# An antibody Fv against a Methanobrevibacter phage-related protein

The binder covers a surface of helices, strands and loops on a phage-related protein from Methanobrevibacter, where charged and hydrophobic side chains mingle.

Target sequence: MSNNYLPKKLEIKYSHQIDGTKSIKLLNGTLLVNNPNPELIDINQIDEEKWIEFWDAVEKIGLWDLEEVYESCTLDGGFTWKIEIEYGNREINSYGANMEPKIIMGDKVYSVLEELYKSIEELISLD

Starting binder: VH: QVQLVQSGAEVKKPGSSVKVSCKASGGTLGSHVVNWVRQAPGQGLEWMGGIVLFFDLINYAQKFQGRVTITADKSTSTAYMELSSLRSEDTAVYYCARRSLIIGKVHPRKEVWGQGTTVTVSS VL: QSVLTQPPSASGTPGQRVTISCSGSSSIMDSSDINWYQQLPGTAPKLLIYDNNKRASGVPDRFSGSKSGTSASLAISGLQSEDEADYYCAATNGFTFPEVFGGGIKLTVL

All structures and outcomes here are computed rather than measured. HC and LC mark the binder's heavy and light chains, each numbered sequentially. Every mutant is made from, and compared with, the current lead, initially the starting binder.

## Heavy-chain loops on the helices and strands

HC F54, in CDR-H2, rests against target I61, I103, Y110 and E115. Should we worry that HC F54T might spoil binding?

Prediction: Yes, binding is expected to worsen. The mutant has no reliable pose, but threonine is probably too small to cover the ring's patch.

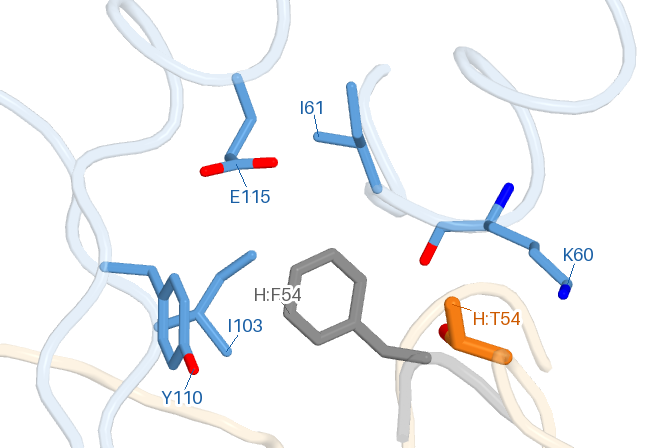
HC F54T is overlaid on the earlier pose, with the old side chain gray, the new one orange, and target I61, I103, Y110 and E115 blue. These views use one predicted model apiece and draw its polar contacts as dashes; the text counts only contacts that most of the models share.

HC I102, in CDR-H3, lies against target G62 and L66. Is HC I102S a gain, a loss or neutral for binding?

Prediction: A loss. The binder cannot be placed confidently. A small polar serine presumably gives up isoleucine's hydrophobic packing.

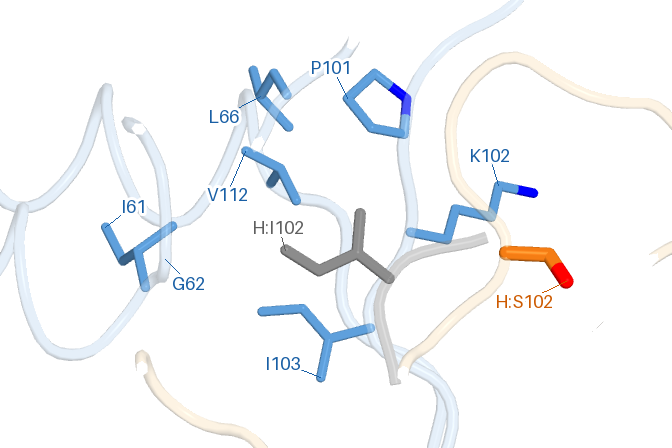
HC I102S is overlaid on the earlier pose near target G62 and L66.

HC T28, in CDR-H1, touches target W64 and D65, hydrogen-bonding to D65 through backbone and side chain. After HC T28R, does the binder hold more or less avidly?

Prediction: Less avidly, it seems. The pose is uncertain. Arginine could pair with aspartate in principle, but its length may not suit a spot occupied by a short hydroxyl-bearing residue.

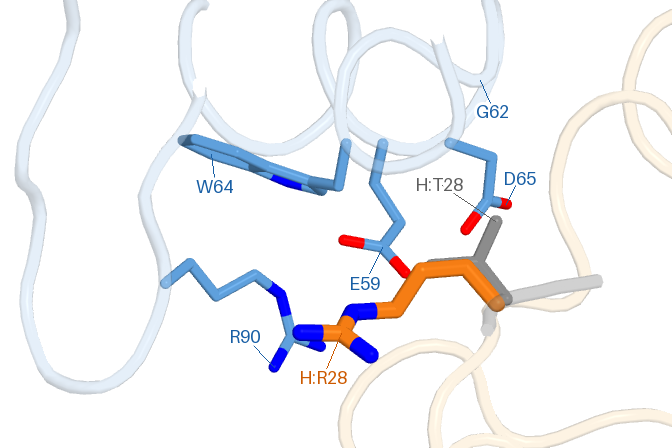
HC T28R is shown with target W64, D65 and R90.

Would HC T28L, at the same contact with target W64 and D65, hurt how the binder sticks?

Prediction: Yes, it should hurt. No dependable arrangement emerges. Leucine adds bulk and lacks a hydroxyl for target D65, either of which could be responsible.

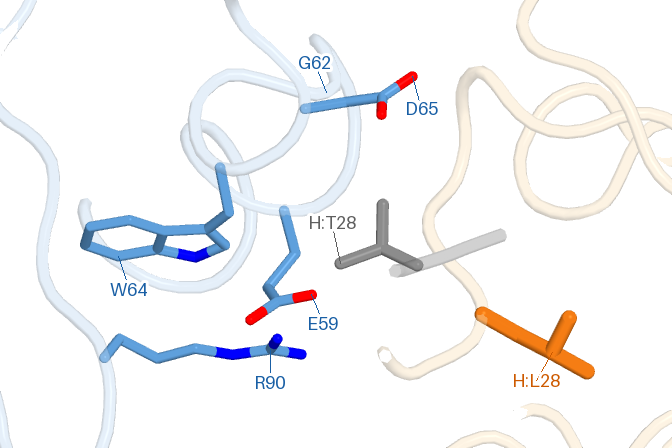
HC T28L appears beside target W64 and D65.

HC G104 only grazes target Y70, M99 and E100. Is HC G104M cause for concern?

Prediction: Yes, modelled binding weakens. With no trustworthy pose, the cause is unclear, though CDR-H3 may need glycine's small size or backbone freedom.

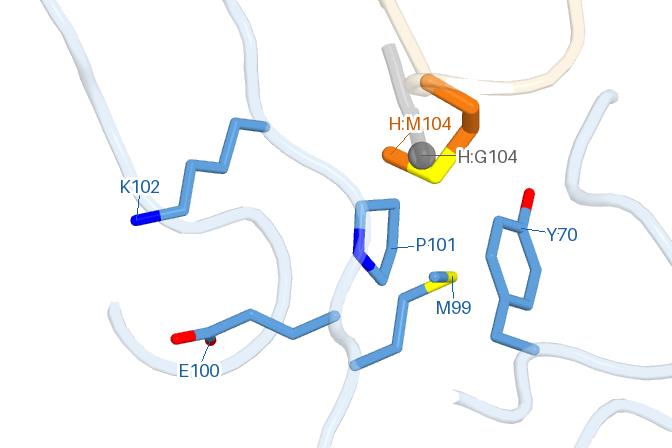
HC G104M is shown with target Y70, M99 and E100.

HC F54S removes the ring that meets target I61, I103, Y110 and E115. Gain, loss or neutral?

Prediction: Loss. The new contacts are unresolved, but serine, like threonine, probably leaves this largely hydrophobic patch poorly covered.

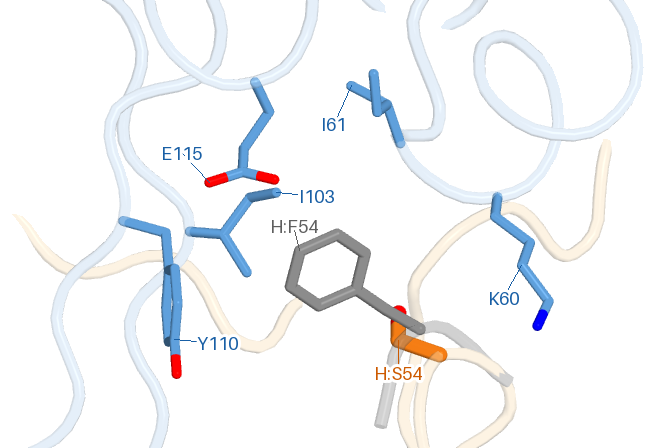
HC F54S is overlaid on the earlier pose near target I61, I103, Y110 and E115.

HC L101 contacts target I103 and M105, and its backbone hydrogen-bonds to that of target I104. Does HC L101I bind more or less avidly?

Prediction: Less avidly, apparently. The mutant finds no convincing pose. Moving the side-chain branch closer to the backbone may disturb the fit along the target strand.

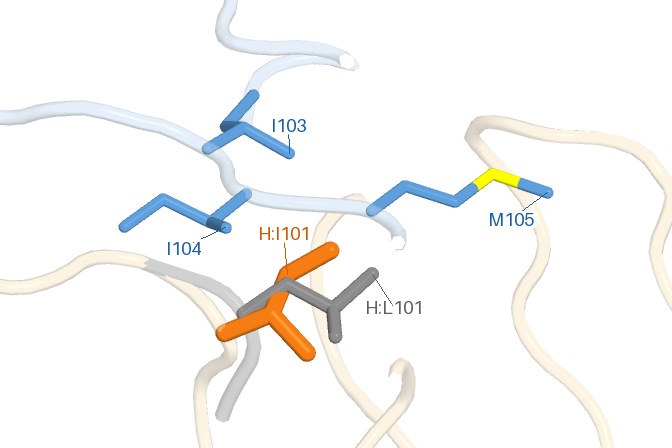
HC L101I appears alongside target I103, I104 and M105.

HC F55 nestles against target M105, K108 and Y110. Would HC F55Y harm binding?

Prediction: Yes, it is expected to. The geometry is uncertain, but the added hydroxyl may crowd the site or be buried without a partner.

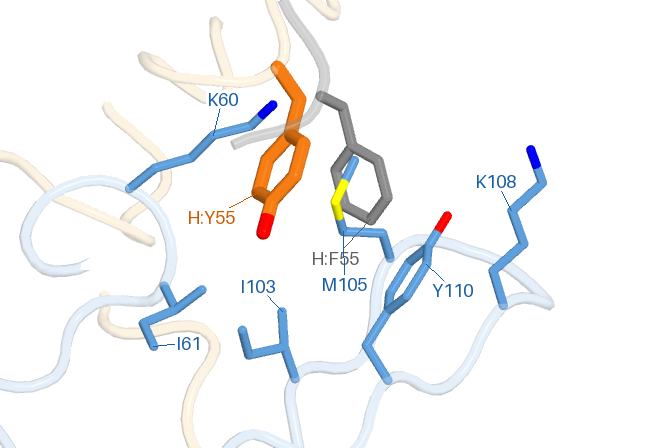
HC F55Y is shown among target M105, K108 and Y110.

## CDR-H1 and the helical surface

HC T28Y puts a ring where threonine meets target W64 and D65. Should we fear for binding?

Prediction: Yes, it should weaken. No reliable pose results. Tyrosine has a hydroxyl, but probably holds it too far out to stand in for threonine's.

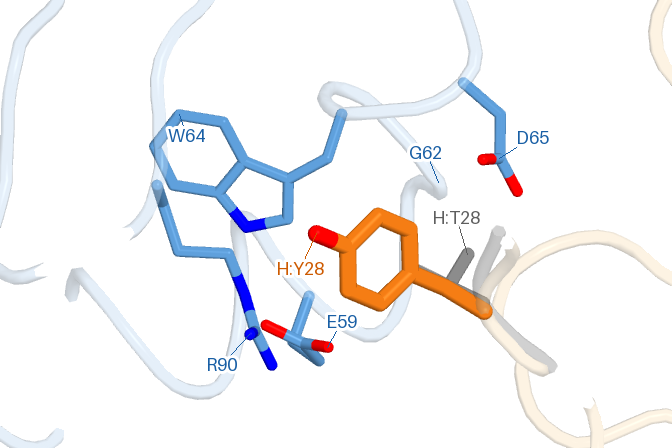
HC T28Y appears with target W64 and D65.

HC T28S removes a methyl group from that same neighbor of target W64 and D65. Is it a gain, a loss or neutral?

Prediction: A gain, and this mutant becomes the current lead. Serine keeps the W64 contact and the hydrogen bonds to D65. HC L29 and G30 gain backbone hydrogen bonds with target E59, which HC K74 now touches, while HC L101 loses contact with target I103. A smaller residue that retains the short hydroxyl may let the loop settle against the helix.

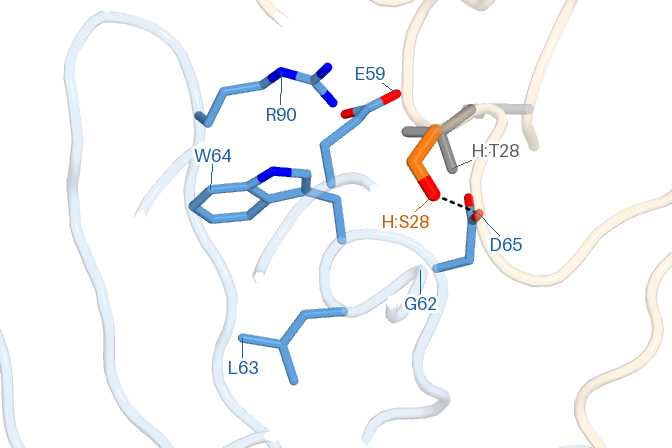
HC T28S is shown with target E59, W64 and D65.

HC S31 hydrogen-bonds to the backbone of target K60 and I61 and touches target I103. After HC S31A, is binding more or less avid?

Prediction: More avid, it seems, so the replacement is carried forward. Alanine gives up the side-chain hydrogen bonds, keeps the backbone bond to K60, and sits against both I61 and I103. These target isoleucines may prefer a nonpolar neighbor.

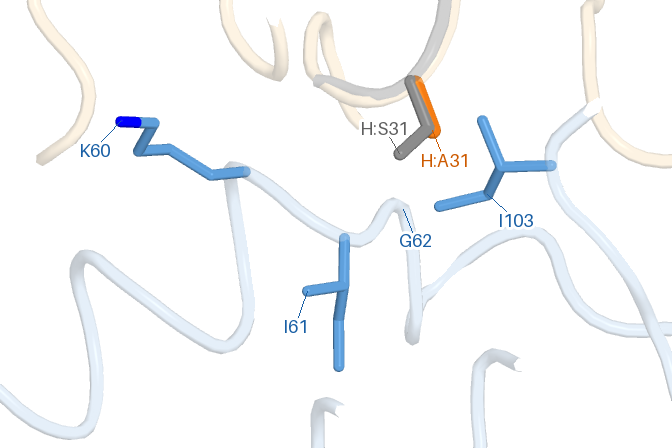
HC S31A appears beside target K60, I61 and I103.

## The light-chain edge

LC F95 touches target M105 in the starting binder but has no consistent contact in the current lead. Would LC F95D hurt binding?

Prediction: No, it should help, and it joins the current lead. Aspartate only brushes target G106, so the contacts do not explain the gain. A charged group may simply suit this edge better than an unengaged ring.

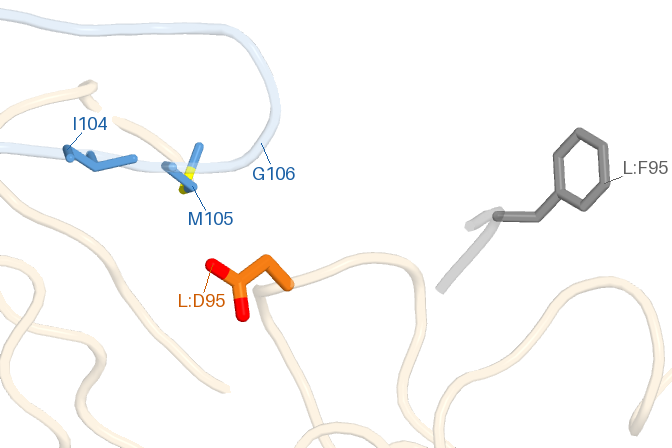
LC F95D is shown near target I104, M105 and G106, with the old binder overlaid on the new pose.

## Around target E59, K60 and I61

HC L29 hydrogen-bonds to target E59 through its backbone. Should HC L29Y worry us?

Prediction: Yes, computed binding is far worse. That bond survives, but HC S28 loses its side-chain bond to target D65, HC H32 loses its packing there, and HC F54 leaves target E115. New contacts form from HC S28 to target G62 and the W64 backbone, and from HC F54 to target K60. The bulkier residue may shift the loops unfavorably.

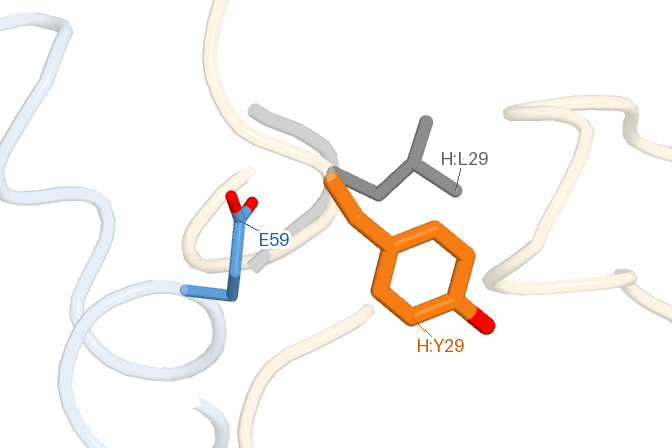
HC L29Y appears with target E59.

HC L53 makes only glancing contact with target K60. Is HC L53I a gain, a loss or neutral?

Prediction: About neutral, so the current lead stands. Isoleucine is equally peripheral. HC F54 gains contact with target K60, and LC D95 bonds to the target G106 backbone. Meanwhile HC G30 loses its bond to target E59, and target K60 loses its salt bridge with HC D56 and contact with HC K74. These changes may roughly cancel.

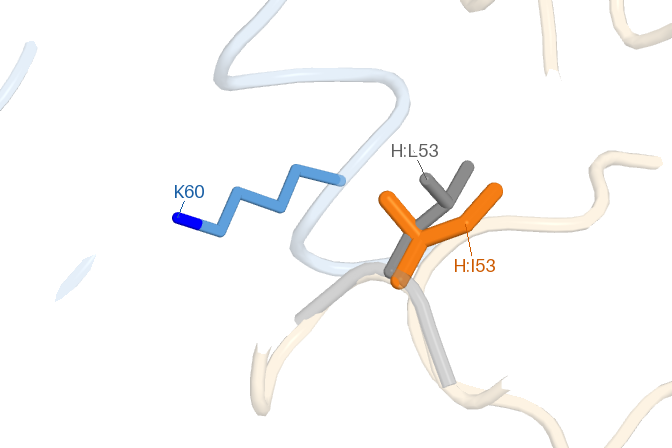
HC L53I is shown beside target K60.

HC F54I swaps the ring against target I61, I103, Y110 and E115 for a branched hydrophobe. Does this mutant bind more or less avidly?

Prediction: Far less avidly, it seems. Isoleucine touches target K60, I61 and I103 but misses Y110 and E115. HC G30 loses its bond to target E59, while LC T96 gains contact with target M105. Together with threonine and serine, this suggests that the site needs the ring's reach and shape.

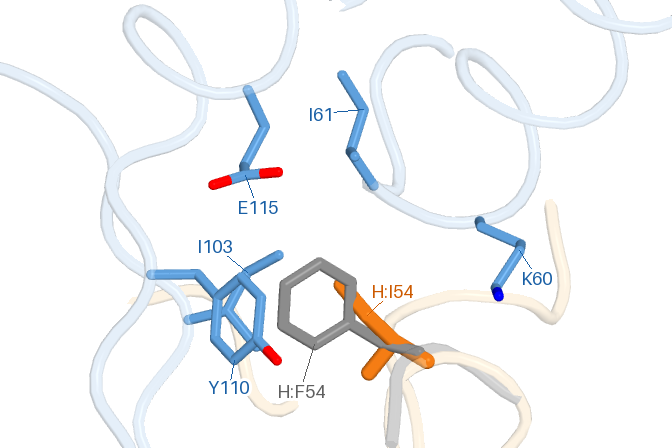
HC F54I appears among target K60, I61, I103, Y110 and E115.

## The whole interface

The best design carries HC T28S/S31A and LC F95D, and is predicted to bind far better than the starting binder.

Its sequence: VH: QVQLVQSGAEVKKPGSSVKVSCKASGGSLGAHVVNWVRQAPGQGLEWMGGIVLFFDLINYAQKFQGRVTITADKSTSTAYMELSSLRSEDTAVYYCARRSLIIGKVHPRKEVWGQGTTVTVSS VL: QSVLTQPPSASGTPGQRVTISCSGSSSIMDSSDINWYQQLPGTAPKLLIYDNNKRASGVPDRFSGSKSGTSASLAISGLQSEDEADYYCAATNGDTFPEVFGGGIKLTVL

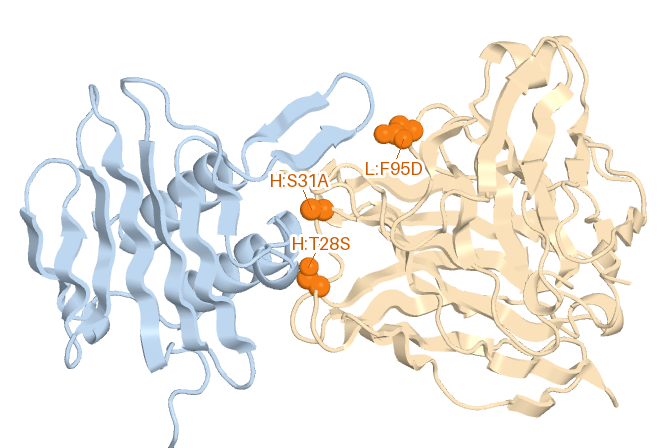
The final complex shows the target in pale blue and the binder in pale orange, with side chains that differ from the start as orange spheres.

On the target's helical surface, the predictions favor a compact CDR-H1: serine at HC 28 to hydrogen-bond with target D65, and alanine at HC 31 against target I61 and I103. HC H32 and R98 also engage D65, though neither is varied here.

Across the hydrophobic surface around target I103, M105 and Y110, they favor phenylalanine at HC 54 and 55 and leucine at HC 101. CDR-H3 pairs its backbone with target K102 and I104, and isoleucine at HC 102 covers target G62 and L66. At the edge, aspartate is preferred to phenylalanine at LC 95, while HC 53 accepts leucine or isoleucine.

The predictions argue against added bulk at HC 28, 29 and 104, against losing the ring at HC 54, and against a small polar residue at HC 102. Even the conservative replacements HC F55Y and HC L101I are expected to cost binding.